# Mutating an antibody against phosphomevalonate dehydratase

The target is the small subunit of an archaeal phosphomevalonate dehydratase.

Target sequence: MKHIQLKGRTISKGQVEGEAIVSHKPISFLGGVNDDGIIIDKENELYGKSIKDKIFVFPTGKGSTVGSYVIYALAKKGILKGIINSQCEVIVATGAILGKIPLVDNIDISKINNGDRVIINGDNGTIKLFKEE

Starting antibody Fv, numbered sequentially along each chain: VH: QVQLVESGGNVVQPGRSLRLSCTASGFTIKNSYMHWVRQAPDKGLEWVAIITKNDSIGFYADSVKGRFTISRDNSKDTLYLQMNSLRAEDTAVYYCAKHIVNIDDDDAIDVWGQGTTVTVSS VL: DIQMTQSPSTLSASVGDRVTITCRASQSVSDVLAWYQQKPGKAPKLLIYKASTLQSGVPSRFSGSGSGTEFTLTISGLQPDDFATYYCQQDKLGLTFGQGTKVEIK

All structures and outcomes here come from comparing computed models, not from measurement.

## Heavy Phe59 to Tyr

Heavy Phe59 to Tyr, in CDR-H2, has a strongly unfavorable predicted effect on binding. Phenylalanine rests against target Tyr69 and Tyr72, whereas tyrosine keeps only Tyr69. Heavy Ile50 also loses target Val66, and heavy Asp105 stops packing against target Gly63. The added hydroxyl may fit poorly here and shift the neighboring contacts.

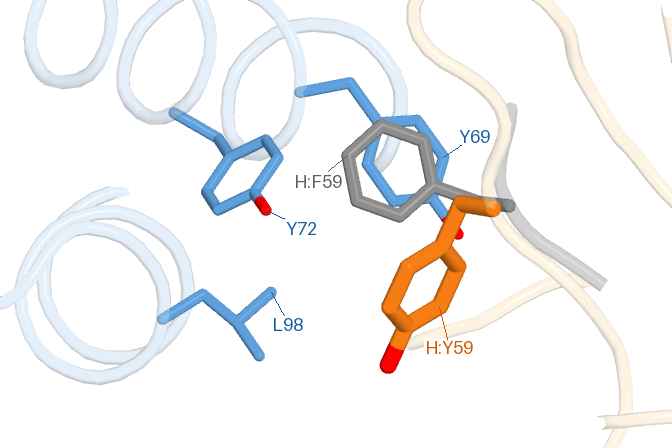
Heavy Phe59 to Tyr, with the old side chain gray, the new one orange, and target Tyr69, Tyr72 and Leu98 blue. The close-ups each come from a single predicted structure, whose polar contacts are dashed; the text goes by what most predictions agree on, which may be fewer bonds.

## Heavy Asp104 to Tyr

With heavy Asp104 to Tyr, in CDR-H3, modelled binding is about equal to that of the running best, still the starting design. The salt bridge to target Lys62 disappears, and tyrosine finds no lasting partner. Heavy Asp105 pairs with that lysine instead, which may compensate. The mutation is not kept.

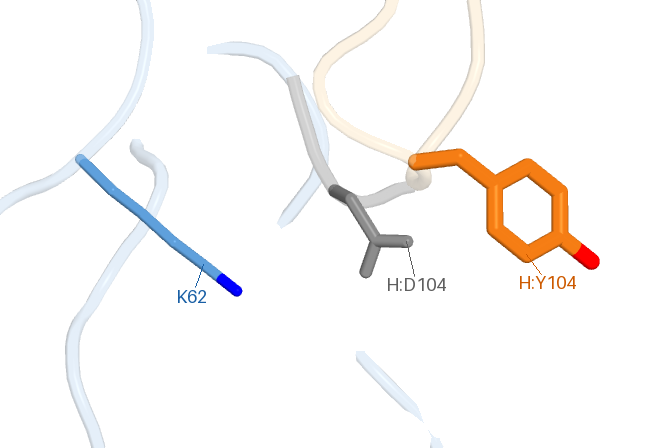
Heavy Asp104 to Tyr, with target Lys62.

## Heavy Phe59 to Thr

The heavy Phe59 to Thr variant is predicted to perform far worse than the running best. The complex cannot be modelled reliably, so its contacts are unknown. A short, polar side chain probably cannot replace the ring lying against target Tyr69 and Tyr72.

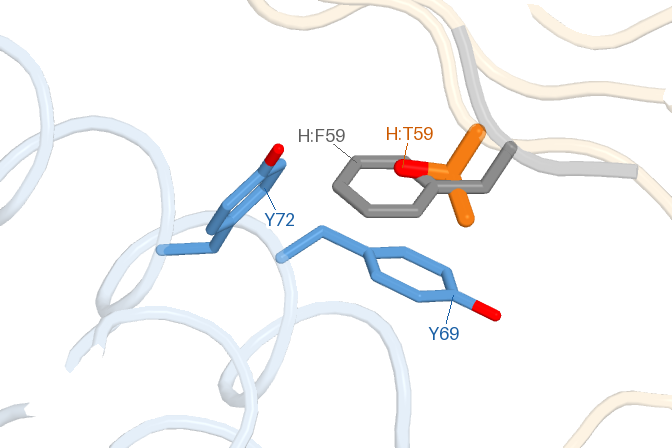
Heavy Phe59 to Thr, with target Tyr69 and Tyr72.

## Heavy Phe59 to Met

The computed affinity with heavy Phe59 to Met trails that of the running best. Methionine retains target Tyr69 and Tyr72 and also reaches Leu98, while heavy Asp55 comes near the like-charged target Asp35. A flexible chain may match the two tyrosines less well than a flat ring does.

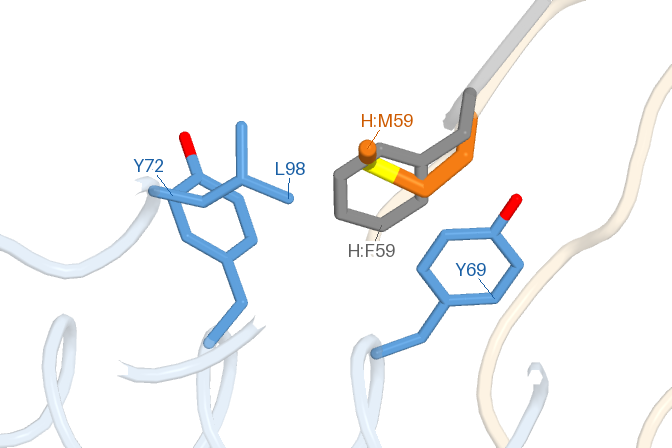
Heavy Phe59 to Met, with target Tyr69, Tyr72 and Leu98.

## Heavy Asp55 to Leu

Modelling heavy Asp55 to Leu, in CDR-H2, suggests poorer binding. Aspartate forms a salt bridge with target Lys77. Leucine touches both Lys76 and Lys77 on that helix but cannot pair with either charge, and the added packing apparently does not repay the loss.

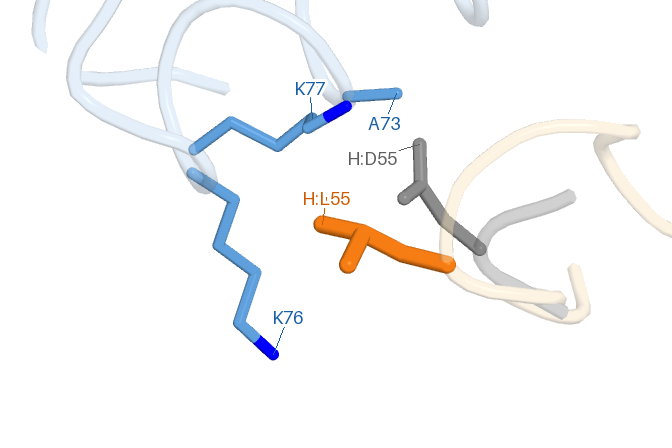
Heavy Asp55 to Leu, with target Ala73, Lys76 and Lys77.

## Heavy Tyr33 to Asn

Checked in silico, heavy Tyr33 to Asn looks like a downgrade. This CDR-H1 tyrosine spans a hydrophobic patch of target Leu30, Val66 and Val70, of which asparagine reaches only Val66. Heavy Lys53 also loses touch with target Asp35. A small amide seems a poor substitute for a broad ring on this surface.

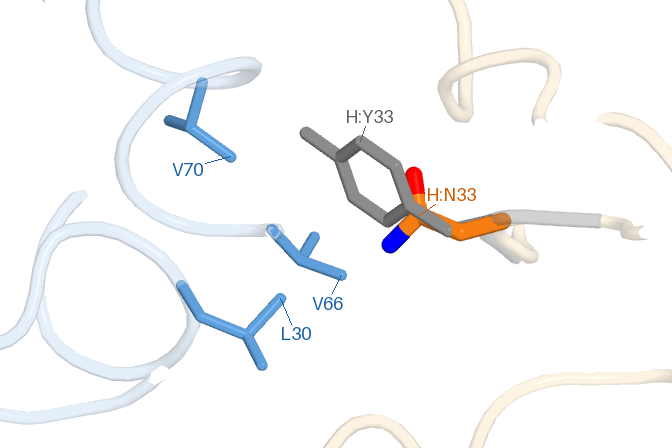
Heavy Tyr33 to Asn, with target Leu30, Val66 and Val70.

## Heavy Asp105 to Thr

Heavy Asp105 to Thr, in CDR-H3, has essentially no predicted effect on binding. Aspartate touches target Gly63 and hydrogen-bonds to its backbone, while threonine makes no persistent contact. That bond may be worth little, as is common where water competes for the same groups. Aspartate stays.

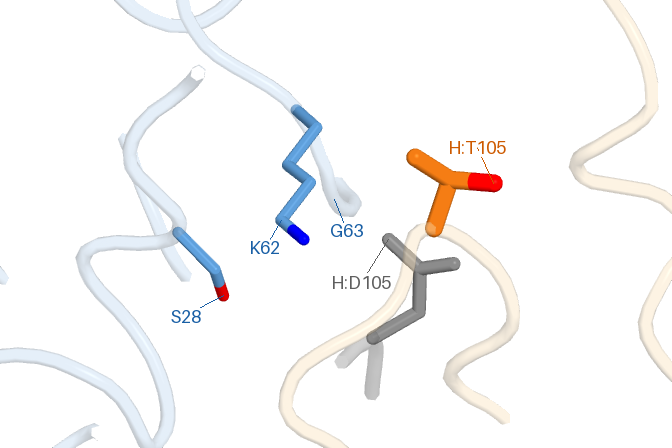
Heavy Asp105 to Thr, with target Ser28, Lys62 and Gly63.

## Heavy Asn54 to Lys

With heavy Asn54 to Lys, in CDR-H2, expected binding is level with the running best. Lysine still touches target Asp35 but gives up the hydrogen bond to it, while neighboring heavy Lys53 gains a salt bridge to the same residue. One polar interaction appears to replace another, and the mutation is set aside.

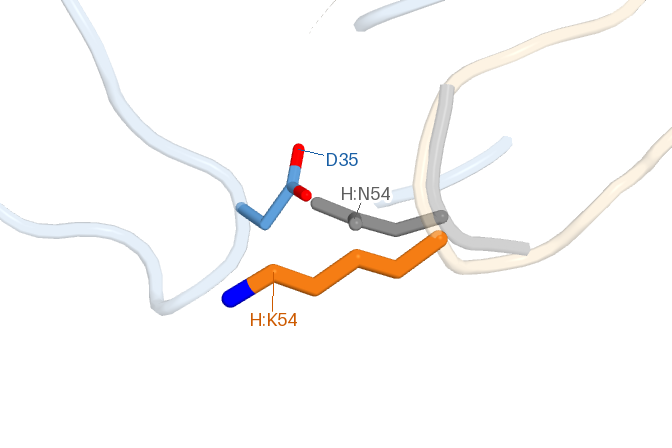
Heavy Asn54 to Lys, with target Asp35.

## Light Asp91 to Asn

The light Asp91 to Asn variant, in CDR-L3, performs on par with the running best in the models. Asparagine keeps the backbone-to-backbone hydrogen bond with target Thr65 and adds a bond to target Ser64. Its other bonds to Thr65 go, as does one from light Leu93. The trade seems even, suggesting that the charge is dispensable, but the starting design remains in place.

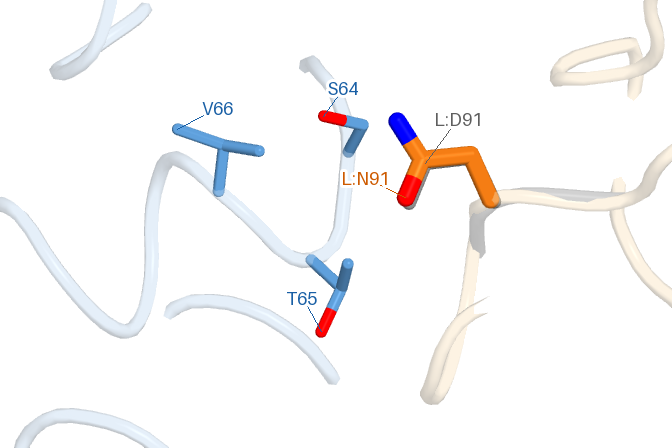
Light Asp91 to Asn, with target Ser64, Thr65 and Val66.

## Heavy Phe59 to Trp

The predicted affinity with heavy Phe59 to Trp falls short of the running best. Like methionine, tryptophan keeps target Tyr69 and Tyr72 and adds Leu98, so the contacts alone do not explain the decline. Taken with tyrosine and threonine, these results suggest a site suited to phenylalanine's particular size and nonpolar ring.

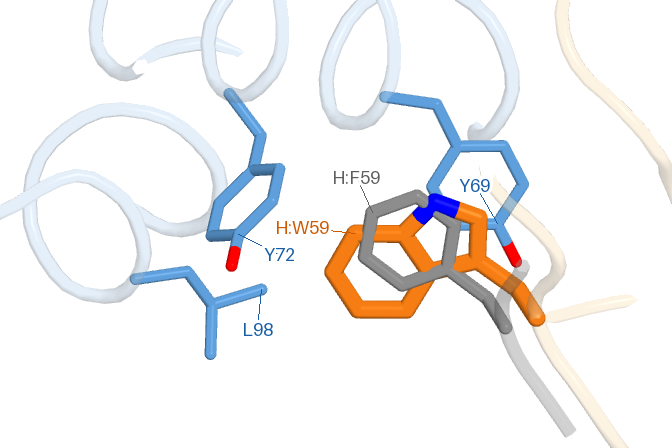
Heavy Phe59 to Trp, with target Tyr69, Tyr72 and Leu98.

## Heavy Ile50 to Gly

Modelling heavy Ile50 to Gly, in CDR-H2, points to weaker binding. Isoleucine sits against target Val66 and Tyr69, and glycine reaches neither. Heavy Thr52 picks up contact with Tyr69, but light Leu93 loses its backbone bond to target Thr65. Removing the side chain probably leaves a gap and may loosen the surrounding backbone.

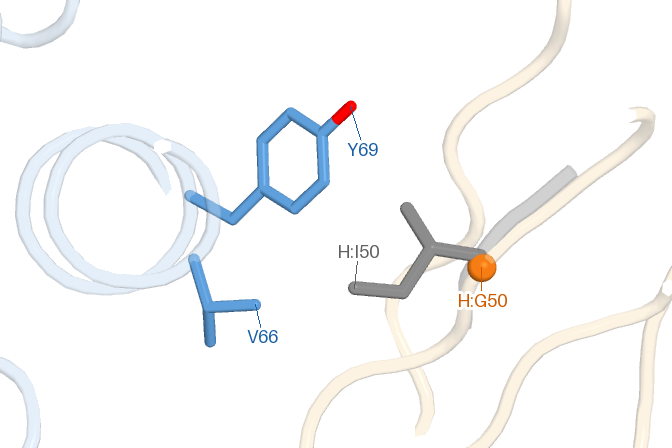
Heavy Ile50 to Gly, with target Val66 and Tyr69.

## Heavy Ile57 to Tyr

In silico, heavy Ile57 to Tyr, in CDR-H2, looks like an upgrade. Tyrosine preserves isoleucine's contacts with target Tyr72 and Ala73 and extends along the helix to Lys76. This wider coverage plausibly outweighs the packing lost between heavy Asp105 and target Gly63. The variant becomes the running best.

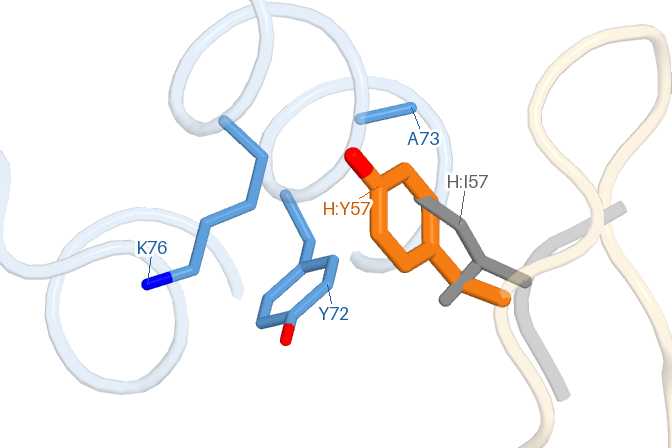
Heavy Ile57 to Tyr, with target Tyr72, Ala73 and Lys76.

## Heavy Ala108 to Lys

Heavy Ala108 to Lys, in CDR-H3, has a favorable predicted effect on binding when added to the running best. Neither residue holds a contact with the target, but others rearrange. Heavy Val101 gains packing against target Leu30 and Val66, and heavy Ile103 against target Gly31. Meanwhile heavy Tyr33 leaves Leu30, heavy His99 leaves Val66, and heavy Asp105 loses a hydrogen bond to target Ser28.

Lysine may act indirectly by repositioning the loop, though these mixed changes do not settle the cause. It is carried forward with heavy Tyr57.

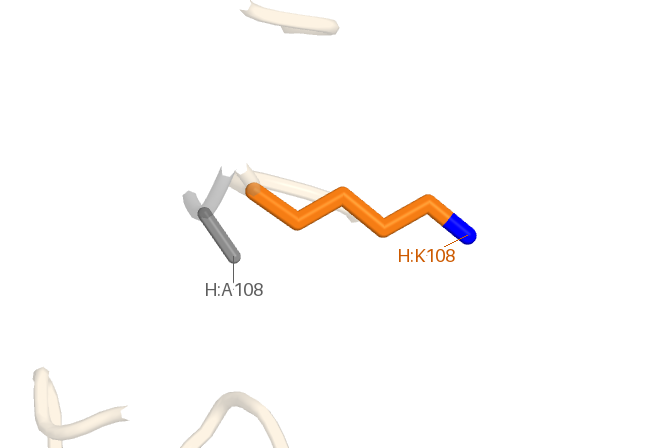
Heavy Ala108 to Lys, with no target residue near enough to show.

## Light Val32 to Tyr

With light Val32 to Tyr, in CDR-L1, computed binding is better than that of the running best. Valine touches only target Ser64. Tyrosine also lies against target Gly63 and hydrogen-bonds to its backbone, while light Lys92 gains a backbone-to-backbone bond with target Thr65. Glycine leaves the main chain accessible, which likely suits a long side chain tipped with a hydroxyl. This mutation is kept too.

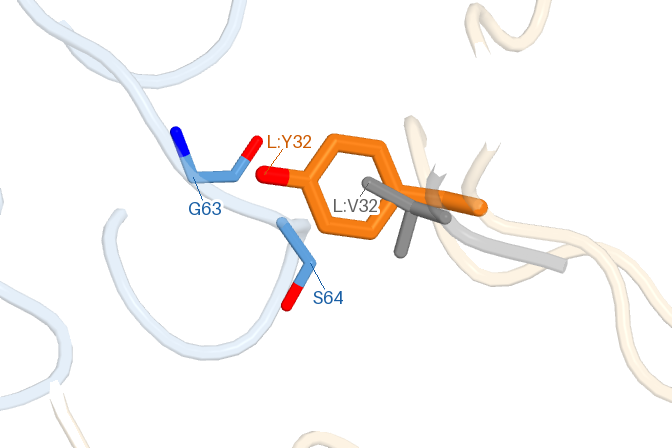
Light Val32 to Tyr, with target Gly63 and Ser64.

## Heavy Tyr33 to Leu

The heavy Tyr33 to Leu variant is predicted to perform worse than the running best. In this background both side chains touch only target Val66, so the contacts offer no explanation. Since asparagine also falls short, the ring's size or shape may matter beyond simple hydrophobicity. Tyrosine stays.

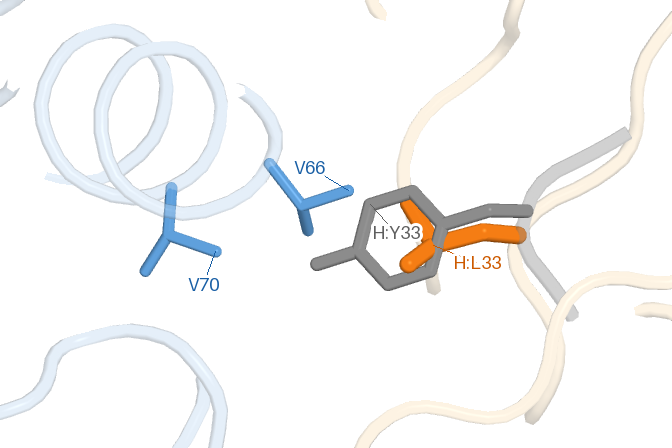
Heavy Tyr33 to Leu, with target Val66 and Val70.

## Heavy Ile57 to Tyr, heavy Ala108 to Lys and light Val32 to Tyr together

The best design overall carries these three mutations. It is predicted to bind far better than the starting antibody, and its interface is modelled with confidence.

Final sequence: VH: QVQLVESGGNVVQPGRSLRLSCTASGFTIKNSYMHWVRQAPDKGLEWVAIITKNDSYGFYADSVKGRFTISRDNSKDTLYLQMNSLRAEDTAVYYCAKHIVNIDDDDKIDVWGQGTTVTVSS VL: DIQMTQSPSTLSASVGDRVTITCRASQSVSDYLAWYQQKPGKAPKLLIYKASTLQSGVPSRFSGSGSGTEFTLTISGLQPDDFATYYCQQDKLGLTFGQGTKVEIK

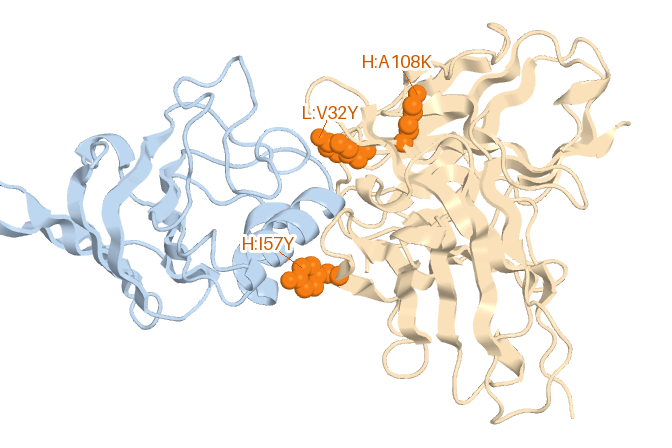
The whole final complex, with the target pale blue, the antibody pale orange and the mutated side chains as orange spheres.

## What this target wants from a binder

Along the target helix from Val66 to Lys77, the predictions favor close-fitting hydrophobic and aromatic side chains: heavy Tyr33, Ile50, Tyr57 and especially Phe59. They also favor an acid at heavy position 55 to pair with target Lys77.

Around target Gly63 to Thr65, they favor hydrogen bonds from light Tyr32 and the CDR-L3 backbone. Lysine is preferred to alanine at heavy position 108, apparently indirectly. Heavy positions 54, 104 and 105 and light position 91 each tolerate the one substitution tried.

The models argue against replacing heavy Phe59, shrinking heavy Tyr33 or Ile50, and trading the charge of heavy Asp55 for hydrophobic contact. Touching more target residues does not by itself improve predicted binding.